Scientist: The target is from bacterial adenylosuccinate synthetase: MGEGPFPTEIKDSLGEKIREKGGEYGATTGRPRRCGWLDMVALRYAARINGFSGIVLTKLDILDDLDKIKICTAYRFEGKLYEEFPKELSILEKCEPVYEEVRGWKENTSGIKSFEKLPSAAQAYIKEIERMLNVKVRIISSGQKRDELIMRGEIF

The starting binder is a nanobody: QVQLQESGGGLVQAGGSLRLSCAASGRTSDIDATGWFRQAPGKEREFVAAIISAGGVTKYVDSVKGRFTISRDNSKNTVYLEMNSLKPEDTAVYYCGATDLQLFIIGSQLNYGYWGQGTQVTVSS

Co-folded model of the target and the binder:
């Protein structure tokens, strides 16, 4: 993520727990990785200008221990809601994210290789992402092994 | 935290072949996908090919399908683009990019946060 604005960054003890889970994949350099909730404002912008359909979701299992999962659906800045990605960096630096919550699943998803075997709450989280973006999530990975993929059709 | 170094560009006649390399260093385990993009003079940077770290799934822009092959050597932290049957319209600066995002659109350059310096490929007629 670098040093730029990260409106959905998680800086509290929950963020530390998520970073520790993510660190199992390779936080060996000693530098903390910034993490945050899913940002639909930024992702809708990227999807709109890309011209391709299909989304890749990796490391699903870092969410396995959560009761609730947040999805940022807008930014709030000076009393206004921004559902579209703003052009101005100052808005990104100062805005507050607006969240919707979905249920977590509190189950181990590592190594699951079919969508239908995911916990129902995990399926619902992914379907909510698809609804918000109007684009299908084609590839889901969960777990540390390179062959642990859920394929939901060809990306292109 | 991730550094990318391209190599392998050069001048080649139409119909020829080149192999580009993208060597990654730093927090390479954080990389979720590596992609090749190219920029011809006066044009915007465009997607060429990408490989997803999980499972090694690949994607290509239609104009290079069957001619270009992307691959990864995990022992060297290097992604390759093998370019065959090169055409003058393939002339461009080729950039490798990497993403560490959990959720991304593989062909969108906006989802790639790390970039190399680029390597020139020139295909003469």
């Amino acid at each position: 993520m670098g040093e730029g604005p990260f409106p959905t960054e998680i800086k509290d003890s929950l963020g530390e727990k998520i970073r520790e889970k993510g660190g199992e994949y390779g936080a060996t350099t000693g530098r903390p990785r910034r993490c945050g909730w899913l940002d639909m404002v930024a992702l809708r912008y990227a999807a709109r200008i890309n011209g391709f359909s299909g989304i890749v979701l990796t490391k699903l299992d870092i969410l396995d221990d959560l009761d609730k999962i947040k999805i940022c659906t807008a930014y709030r800045f000076e009393g206004k809601l921004y559902e579209e990605f703003p052009k101005e960096l100052s808005i990104l630096e100062k805005c507050e994210p607006v969240y919707e919550e979905v249920r977590g699943w509190k189950e181990n998803t590592s190594g699951i290789k079919s969508f239908e075997k995911l916990p129902s709450a995990a399926q619902a989280y992914i379907k909510e992402i698809e609804r918000m973006l109007n684009v299908k999530v084609r590839i889901i990975s969960s777990g540390q092994k390179r062959d642990e993929l859920i394929m939901r059709g060809e990306i292109f | 935290q991730v550094q990318l170094q391209e190599s392998g560009g050069g001048l080649v006649q139409a119909g020829g072949s080149l192999r580009l390399s993208c060597a990654a260093s730093g927090r390479t385990s954080d990389i979720d996908a590596t992609g090749w993009f190219r920029q011809a003079p006066g044009k915007e940077r465009e997607f060429v090919a990408a490989i997803i770290s999980a499972g090694g799934v690949t994607k290509y822009v239609d104009s290079v399908k069957g001619r270009f092959t992307i691959s990864r050597d995990n022992s060297k932290n290097t992604v390759y683009l093998e370019m065959n049957s090169l055409k003058p319209e393939d002339t461009a600066v080729y950039y490798c990019g990497a993403t560490d995002l959990q959720l991304f659109i593989i062909g969108s350059q906006l989802n790639y946060g790390y970039w190399g310096q680029g390597t020139q490929v020139t295909v003469s007629s």

Where does it sit?

Colleague: Numbering sequentially along each chain, its CDR3 lies against the target's Val56 strand and Ala46 helix. CDR1 meets the loop around Arg33, and CDR2 reaches Arg146. These structures and every change in binding are computed, with no measurement to confirm them.

Scientist: What about histidine in place of Leu101 and lysine in place of Phe104, in CDR3?

Colleague: Leu101 grazes the target's Met1 and Thr58. Phe104 rests on Val56 and Thr58, pairing backbones with Val56. This mutant is predicted to diminish binding. Lysine keeps the Val56 contacts and hydrogen-bonds to Thr58, while histidine only brushes Thr58. Losing hydrophobic surface at either position could be responsible.

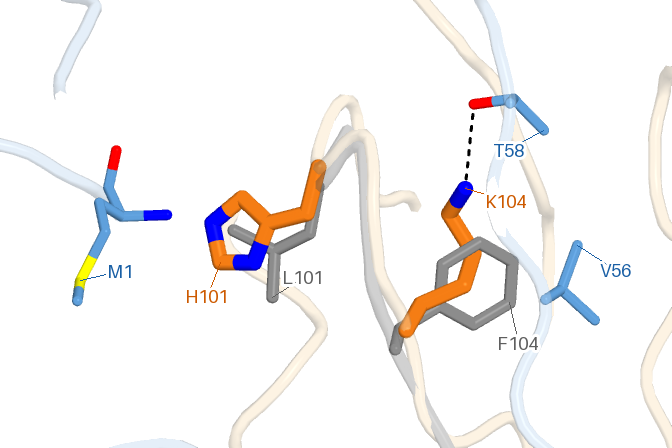
Histidine 101 and lysine 104 near the target's Met1, Val56 and Thr58, with old side chains gray, new ones orange and target residues blue. Here and below, any dashes link polar atoms that lie close in one sampled model; the text follows the consensus of the predictions, so the two can differ.

Scientist: And alanine in place of Leu110?

Colleague: That CDR3 leucine lies against the target's Tyr45, Ala46 and Ile49. Predicted binding is essentially unchanged. Alanine gives up those contacts, so they seem to contribute little. The starting sequence remains the best design so far.

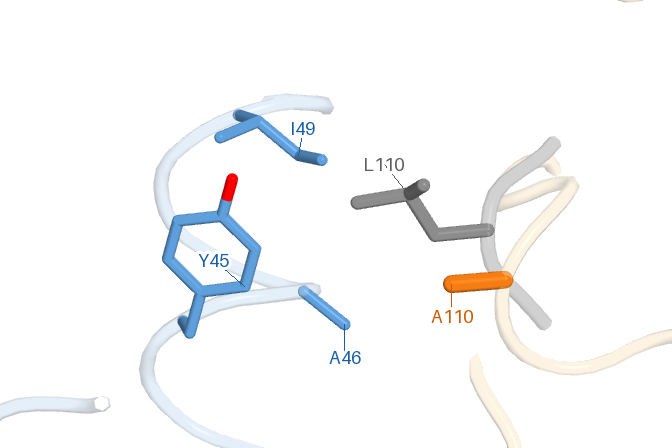
Alanine in place of Leu110, beside the target's Tyr45, Ala46 and Ile49.

Scientist: What does aspartate in place of Gly55 do?

Colleague: This CDR2 glycine forms a backbone hydrogen bond with the target's Arg146. The mutation is predicted to diminish binding sharply. No reliable placement emerges for the binder. Perhaps a side chain crowds the backbones, or its charge repels the target's nearby Asp147.

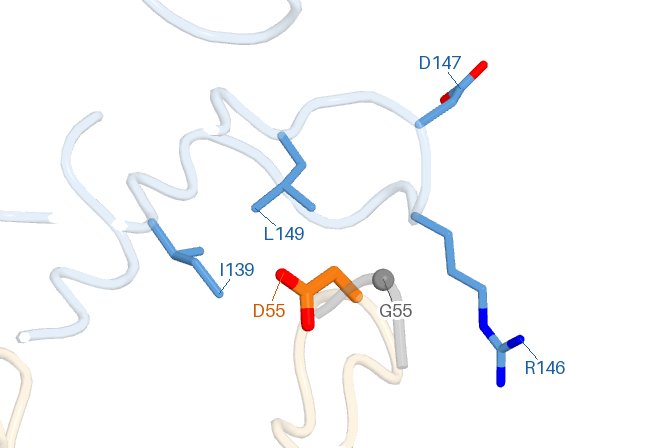
Aspartate in place of Gly55, with the target's Ile139, Arg146, Asp147 and Leu149.

Scientist: Suppose we put arginine in place of Leu103.

Colleague: Leu103, in CDR3, nestles among the target's Leu38, Leu43, Ile55, Leu57 and Ile129. Arginine is predicted to diminish binding severely. The complex's arrangement becomes uncertain, probably because a long, charged side chain is costly to bury in a hydrophobic pocket.

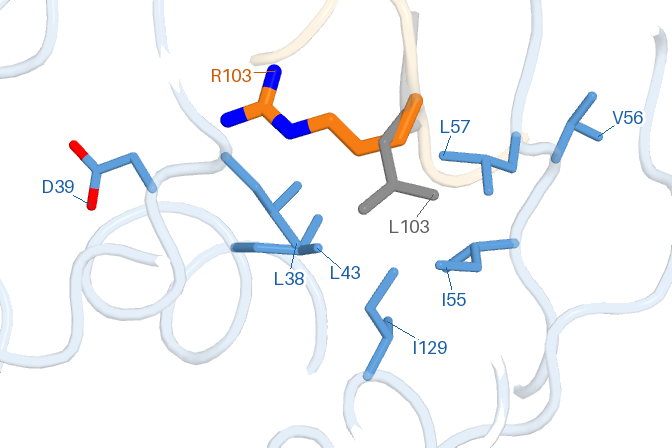
Arginine in place of Leu103, among the target's Leu38, Leu43, Ile55, Leu57 and Ile129.

Scientist: How about phenylalanine in place of Ser29, in CDR1?

Colleague: Serine touches the target's Gly26 and hydrogen-bonds to its backbone. Predicted binding stays about level, so the mutation is dropped. The ring spreads over Gly23, Tyr25 and Gly26, perhaps just compensating for the lost bond.

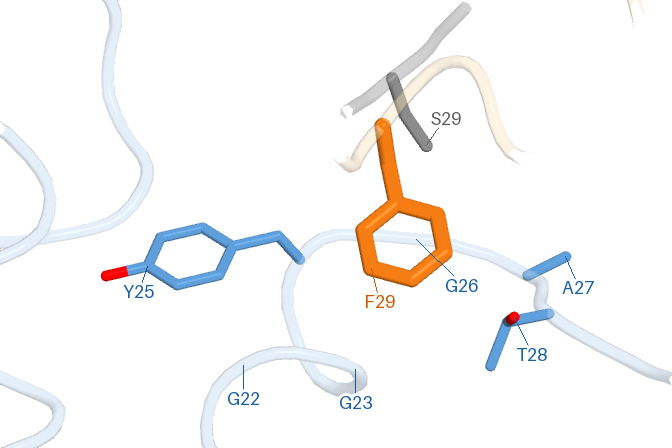
Phenylalanine in place of Ser29, near the target's Gly23, Tyr25 and Gly26.

Scientist: And tyrosine in place of Arg27, with arginine in place of the binder's Lys59?

Colleague: Arg27 hydrogen-bonds to the target's Thr29 and the backbone of Arg31. Lys59, in CDR2, leans on Ile155 and Phe156. The prediction shows little change, and neither mutation is kept. Tyrosine packs against its predecessor's partners, while arginine just skims Phe156. Both positions may be tolerant, or their effects may cancel.

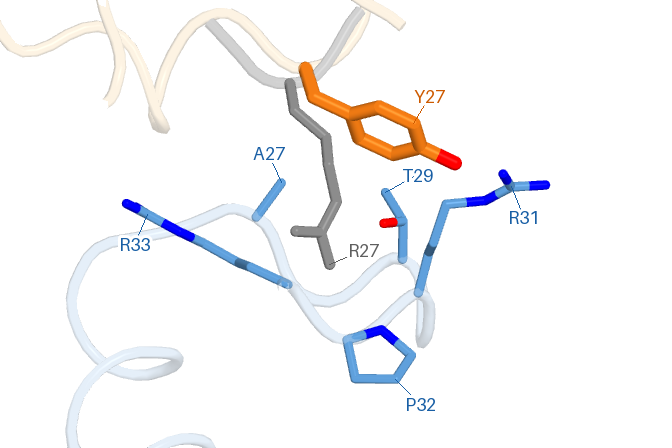
Tyrosine in place of Arg27, near the target's Thr29 and Arg31.

Scientist: What about proline in place of Ile106 and serine in place of Asn111?

Colleague: Both are in CDR3. Ile106 grazes the target's Ile155 and Phe156, and Asn111 grazes Ala46. The pair is predicted to boost binding, making this the best design so far. Proline settles against Val56 and Ile155, while serine has no lasting contact. Proline may also stiffen the loop, though the credit can't be divided.

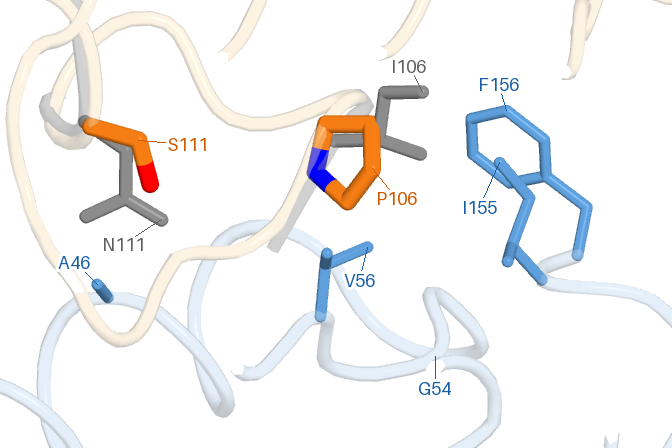
Proline 106 and serine 111, with the target's Ala46, Val56, Ile155 and Phe156.

Scientist: On that design, what happens with proline in place of Leu101?

Colleague: Here the leucine rests on the target's Met1. Proline is predicted to diminish binding greatly. It makes no stable contact, and its ring may distort the backbone just before the binder's residues 102 to 104 meet the target's strand.

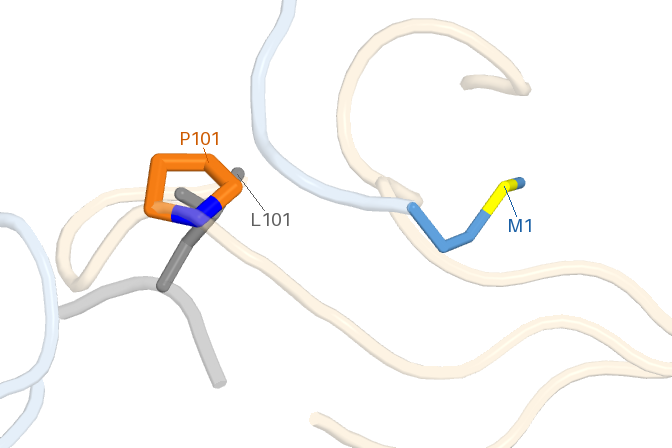
Proline in place of Leu101, beside the target's Met1.

Scientist: And asparagine in place of both Asp32 and Asp100?

Colleague: Asp32, in CDR1, forms a salt bridge with the target's Lys59 and a hydrogen bond with Thr58. Asp100, in CDR3, hydrogen-bonds to Met1 and Arg33. Predicted binding hardly moves, so both aspartates stay. Asn32 hydrogen-bonds to the target's Thr58 and Lys59, while Asn100 loses steady contact. Neither charge appears essential.

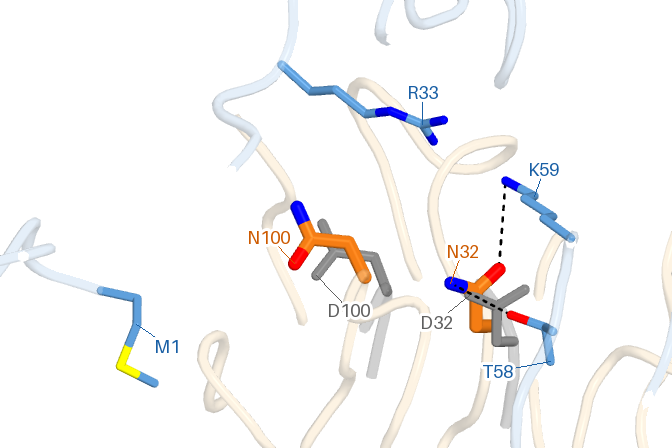
Asparagines in place of Asp32 and Asp100, with the target's Met1, Arg33, Thr58 and Lys59.

Scientist: What if proline in place of Leu101 comes with aspartate in place of Ser108?

Colleague: Leu101 touches the target's Met1, and Ser108, in CDR3, packs against Asn50 and hydrogen-bonds to it. This mutant is predicted to diminish binding steeply. Aspartate preserves the Asn50 contacts, while proline again loses Met1. Proline alone has a similarly large predicted cost, so we learn little about aspartate.

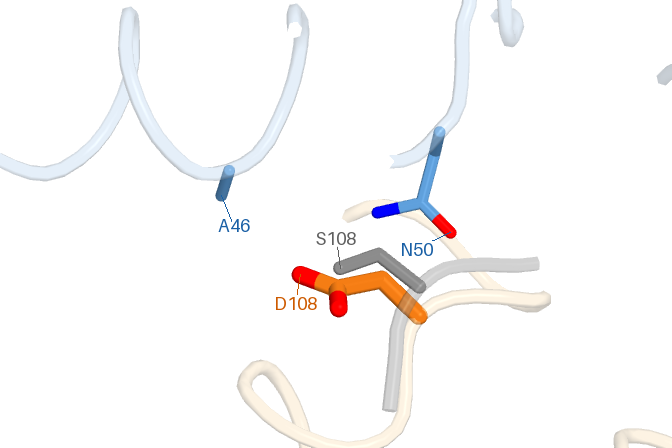
Aspartate in place of Ser108, near the target's Ala46 and Asn50.

Scientist: How does threonine in place of Leu103 fare?

Colleague: The leucine still occupies the target's pocket around Leu38, Leu43 and Leu57. Threonine is predicted to boost binding and joins the best design so far. It keeps only Leu38. Elsewhere, the binder's Ile52 and Val57 reach the target's Phe156, and Ser108 shifts its hydrogen bond from Asn50 to Ala46's backbone. A smaller, uncharged residue may let the binder seat differently, without arginine's burial cost.

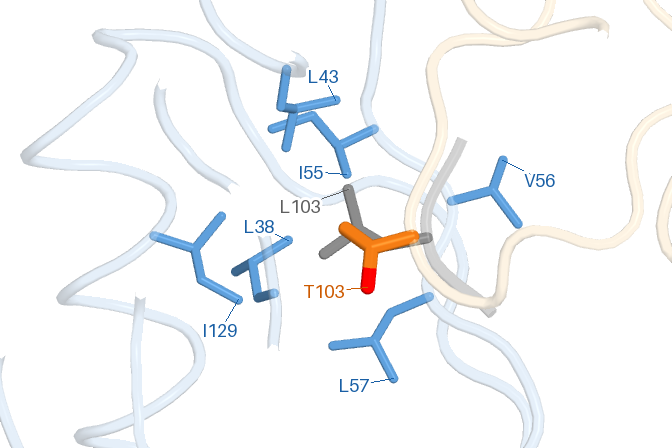
Threonine in place of Leu103, with the target's Leu38, Leu43, Ile55 and Leu57.

Scientist: And tyrosine in place of Asp32, with proline in place of Phe104?

Colleague: Asp32 now forms salt bridges with the target's Arg33 and Lys59, and Phe104 pairs backbones with Val56. Together the mutations are predicted to diminish binding drastically. The binder docks differently, with tyrosine lacking a stable partner and proline grazing the target's Glu100 and Glu101. Proline has no amide hydrogen, which could break the strand pairing, but the bulky tyrosine may contribute too.

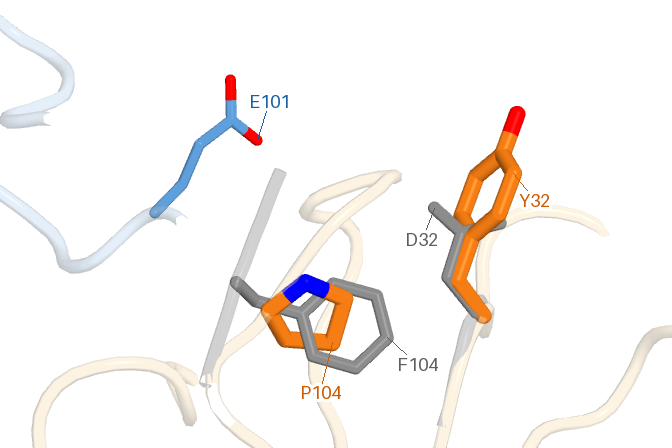
Tyrosine 32 and proline 104, with the old binder laid onto the new pose and the target's Glu101 drawn.

Scientist: What about isoleucine in place of Leu101 and lysine in place of Tyr114?

Colleague: They rest on the target's Met1 and Gly2, respectively. The combination is predicted to diminish binding. Isoleucine leaves Met1 and only brushes Arg33 and Thr58, while lysine scarcely reaches Gly2. Looser packing at this end of the target may explain it, through either mutation.

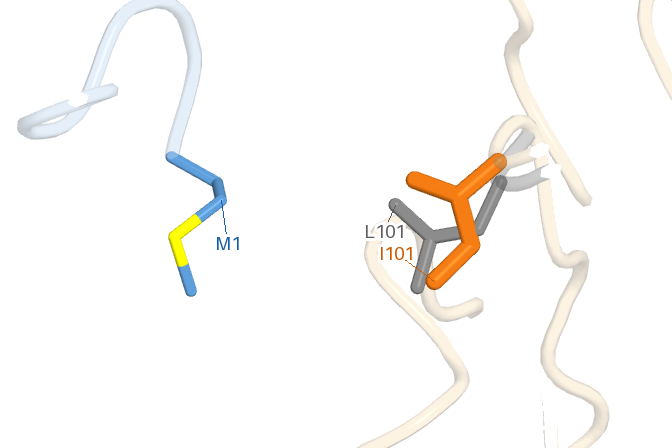
Isoleucine in place of Leu101, beside the target's Met1.

Scientist: What does alanine in place of Leu110 do on the current design?

Colleague: The leucine now contacts the target's Tyr45 and Ala46. This time alanine is predicted to boost binding, and it enters the best design so far. It keeps both contacts, while the binder's Ile105 gains Gly51 and Ile55, and Pro106 gains Ser53. With the intervening mutations present, a smaller side chain may let CDR3 settle closer.

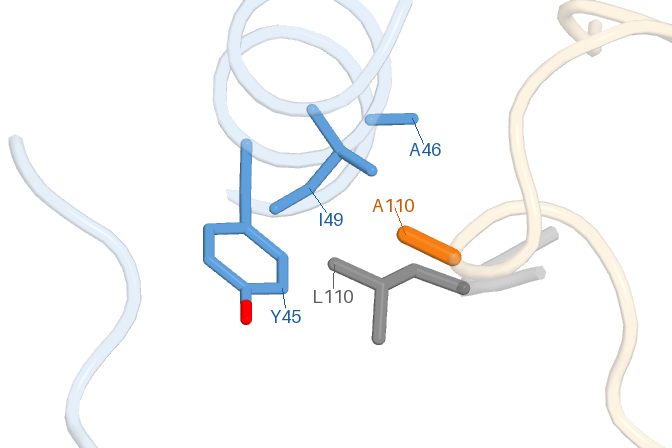
Alanine in place of Leu110 on the updated design, with the target's Tyr45, Ala46 and Ile49.

Scientist: And aspartate in place of Ile105?

Colleague: Ile105 is tucked among the target's Leu43, Ala46, Ala47, Gly51, Gly54 and Ile55. Aspartate is predicted to diminish binding substantially. It sits by Phe52 instead, hydrogen-bonding to Ser53's backbone, and the binder's Asp32 loses its salt bridges. The nonpolar hollow probably excludes the charge, displacing the binder.

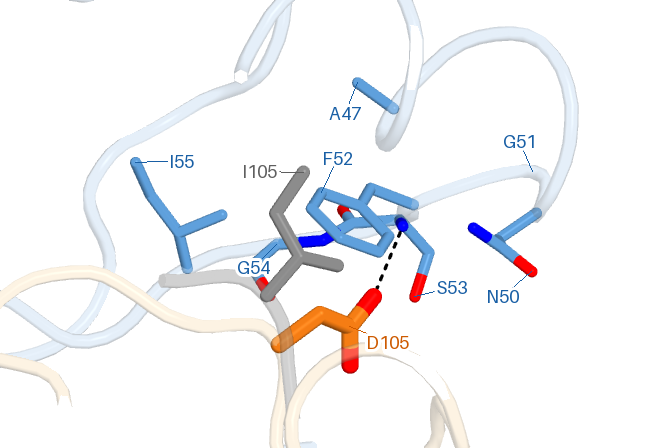
Aspartate in place of Ile105, near the target's Ala47, Phe52, Ser53 and Ile55.

Scientist: Which design comes out best overall?

Colleague: The one carrying Thr103, Pro106, Ala110 and Ser111. It has a confidently modelled interface and is predicted to bind far better than the start: QVQLQESGGGLVQAGGSLRLSCAASGRTSDIDATGWFRQAPGKEREFVAAIISAGGVTKYVDSVKGRFTISRDNSKNTVYLEMNSLKPEDTAVYYCGATDLQTFIPGSQASYGYWGQGTQVTVSS

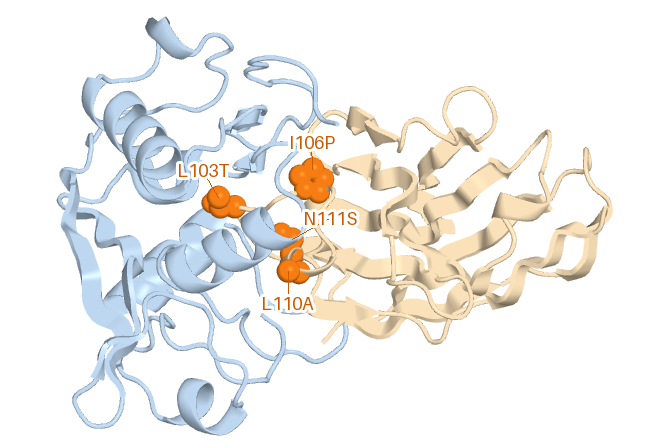
The final complex, with the target pale blue, the binder pale orange and the changed side chains as orange spheres.

Scientist: So what does this target want from a binder?

Colleague: The predictions favor a CDR3 whose Gln102 and Phe104 pair backbones with the target's Thr58 and Val56, with hydrophobic Ile105 tucked between helix and strand. They favor compact, uncharged threonine at binder position 103 and, in that setting, alanine at 110. Proline at 106 is favored together with serine at 111. Keep Gly55 against the target's Arg146, and Leu101 on its Met1. The binder's Ser29 and the charges at 32 and 100 look more negotiable. Avoid arginine at 103, aspartate at 55 or 105, and proline at 101 and probably 104.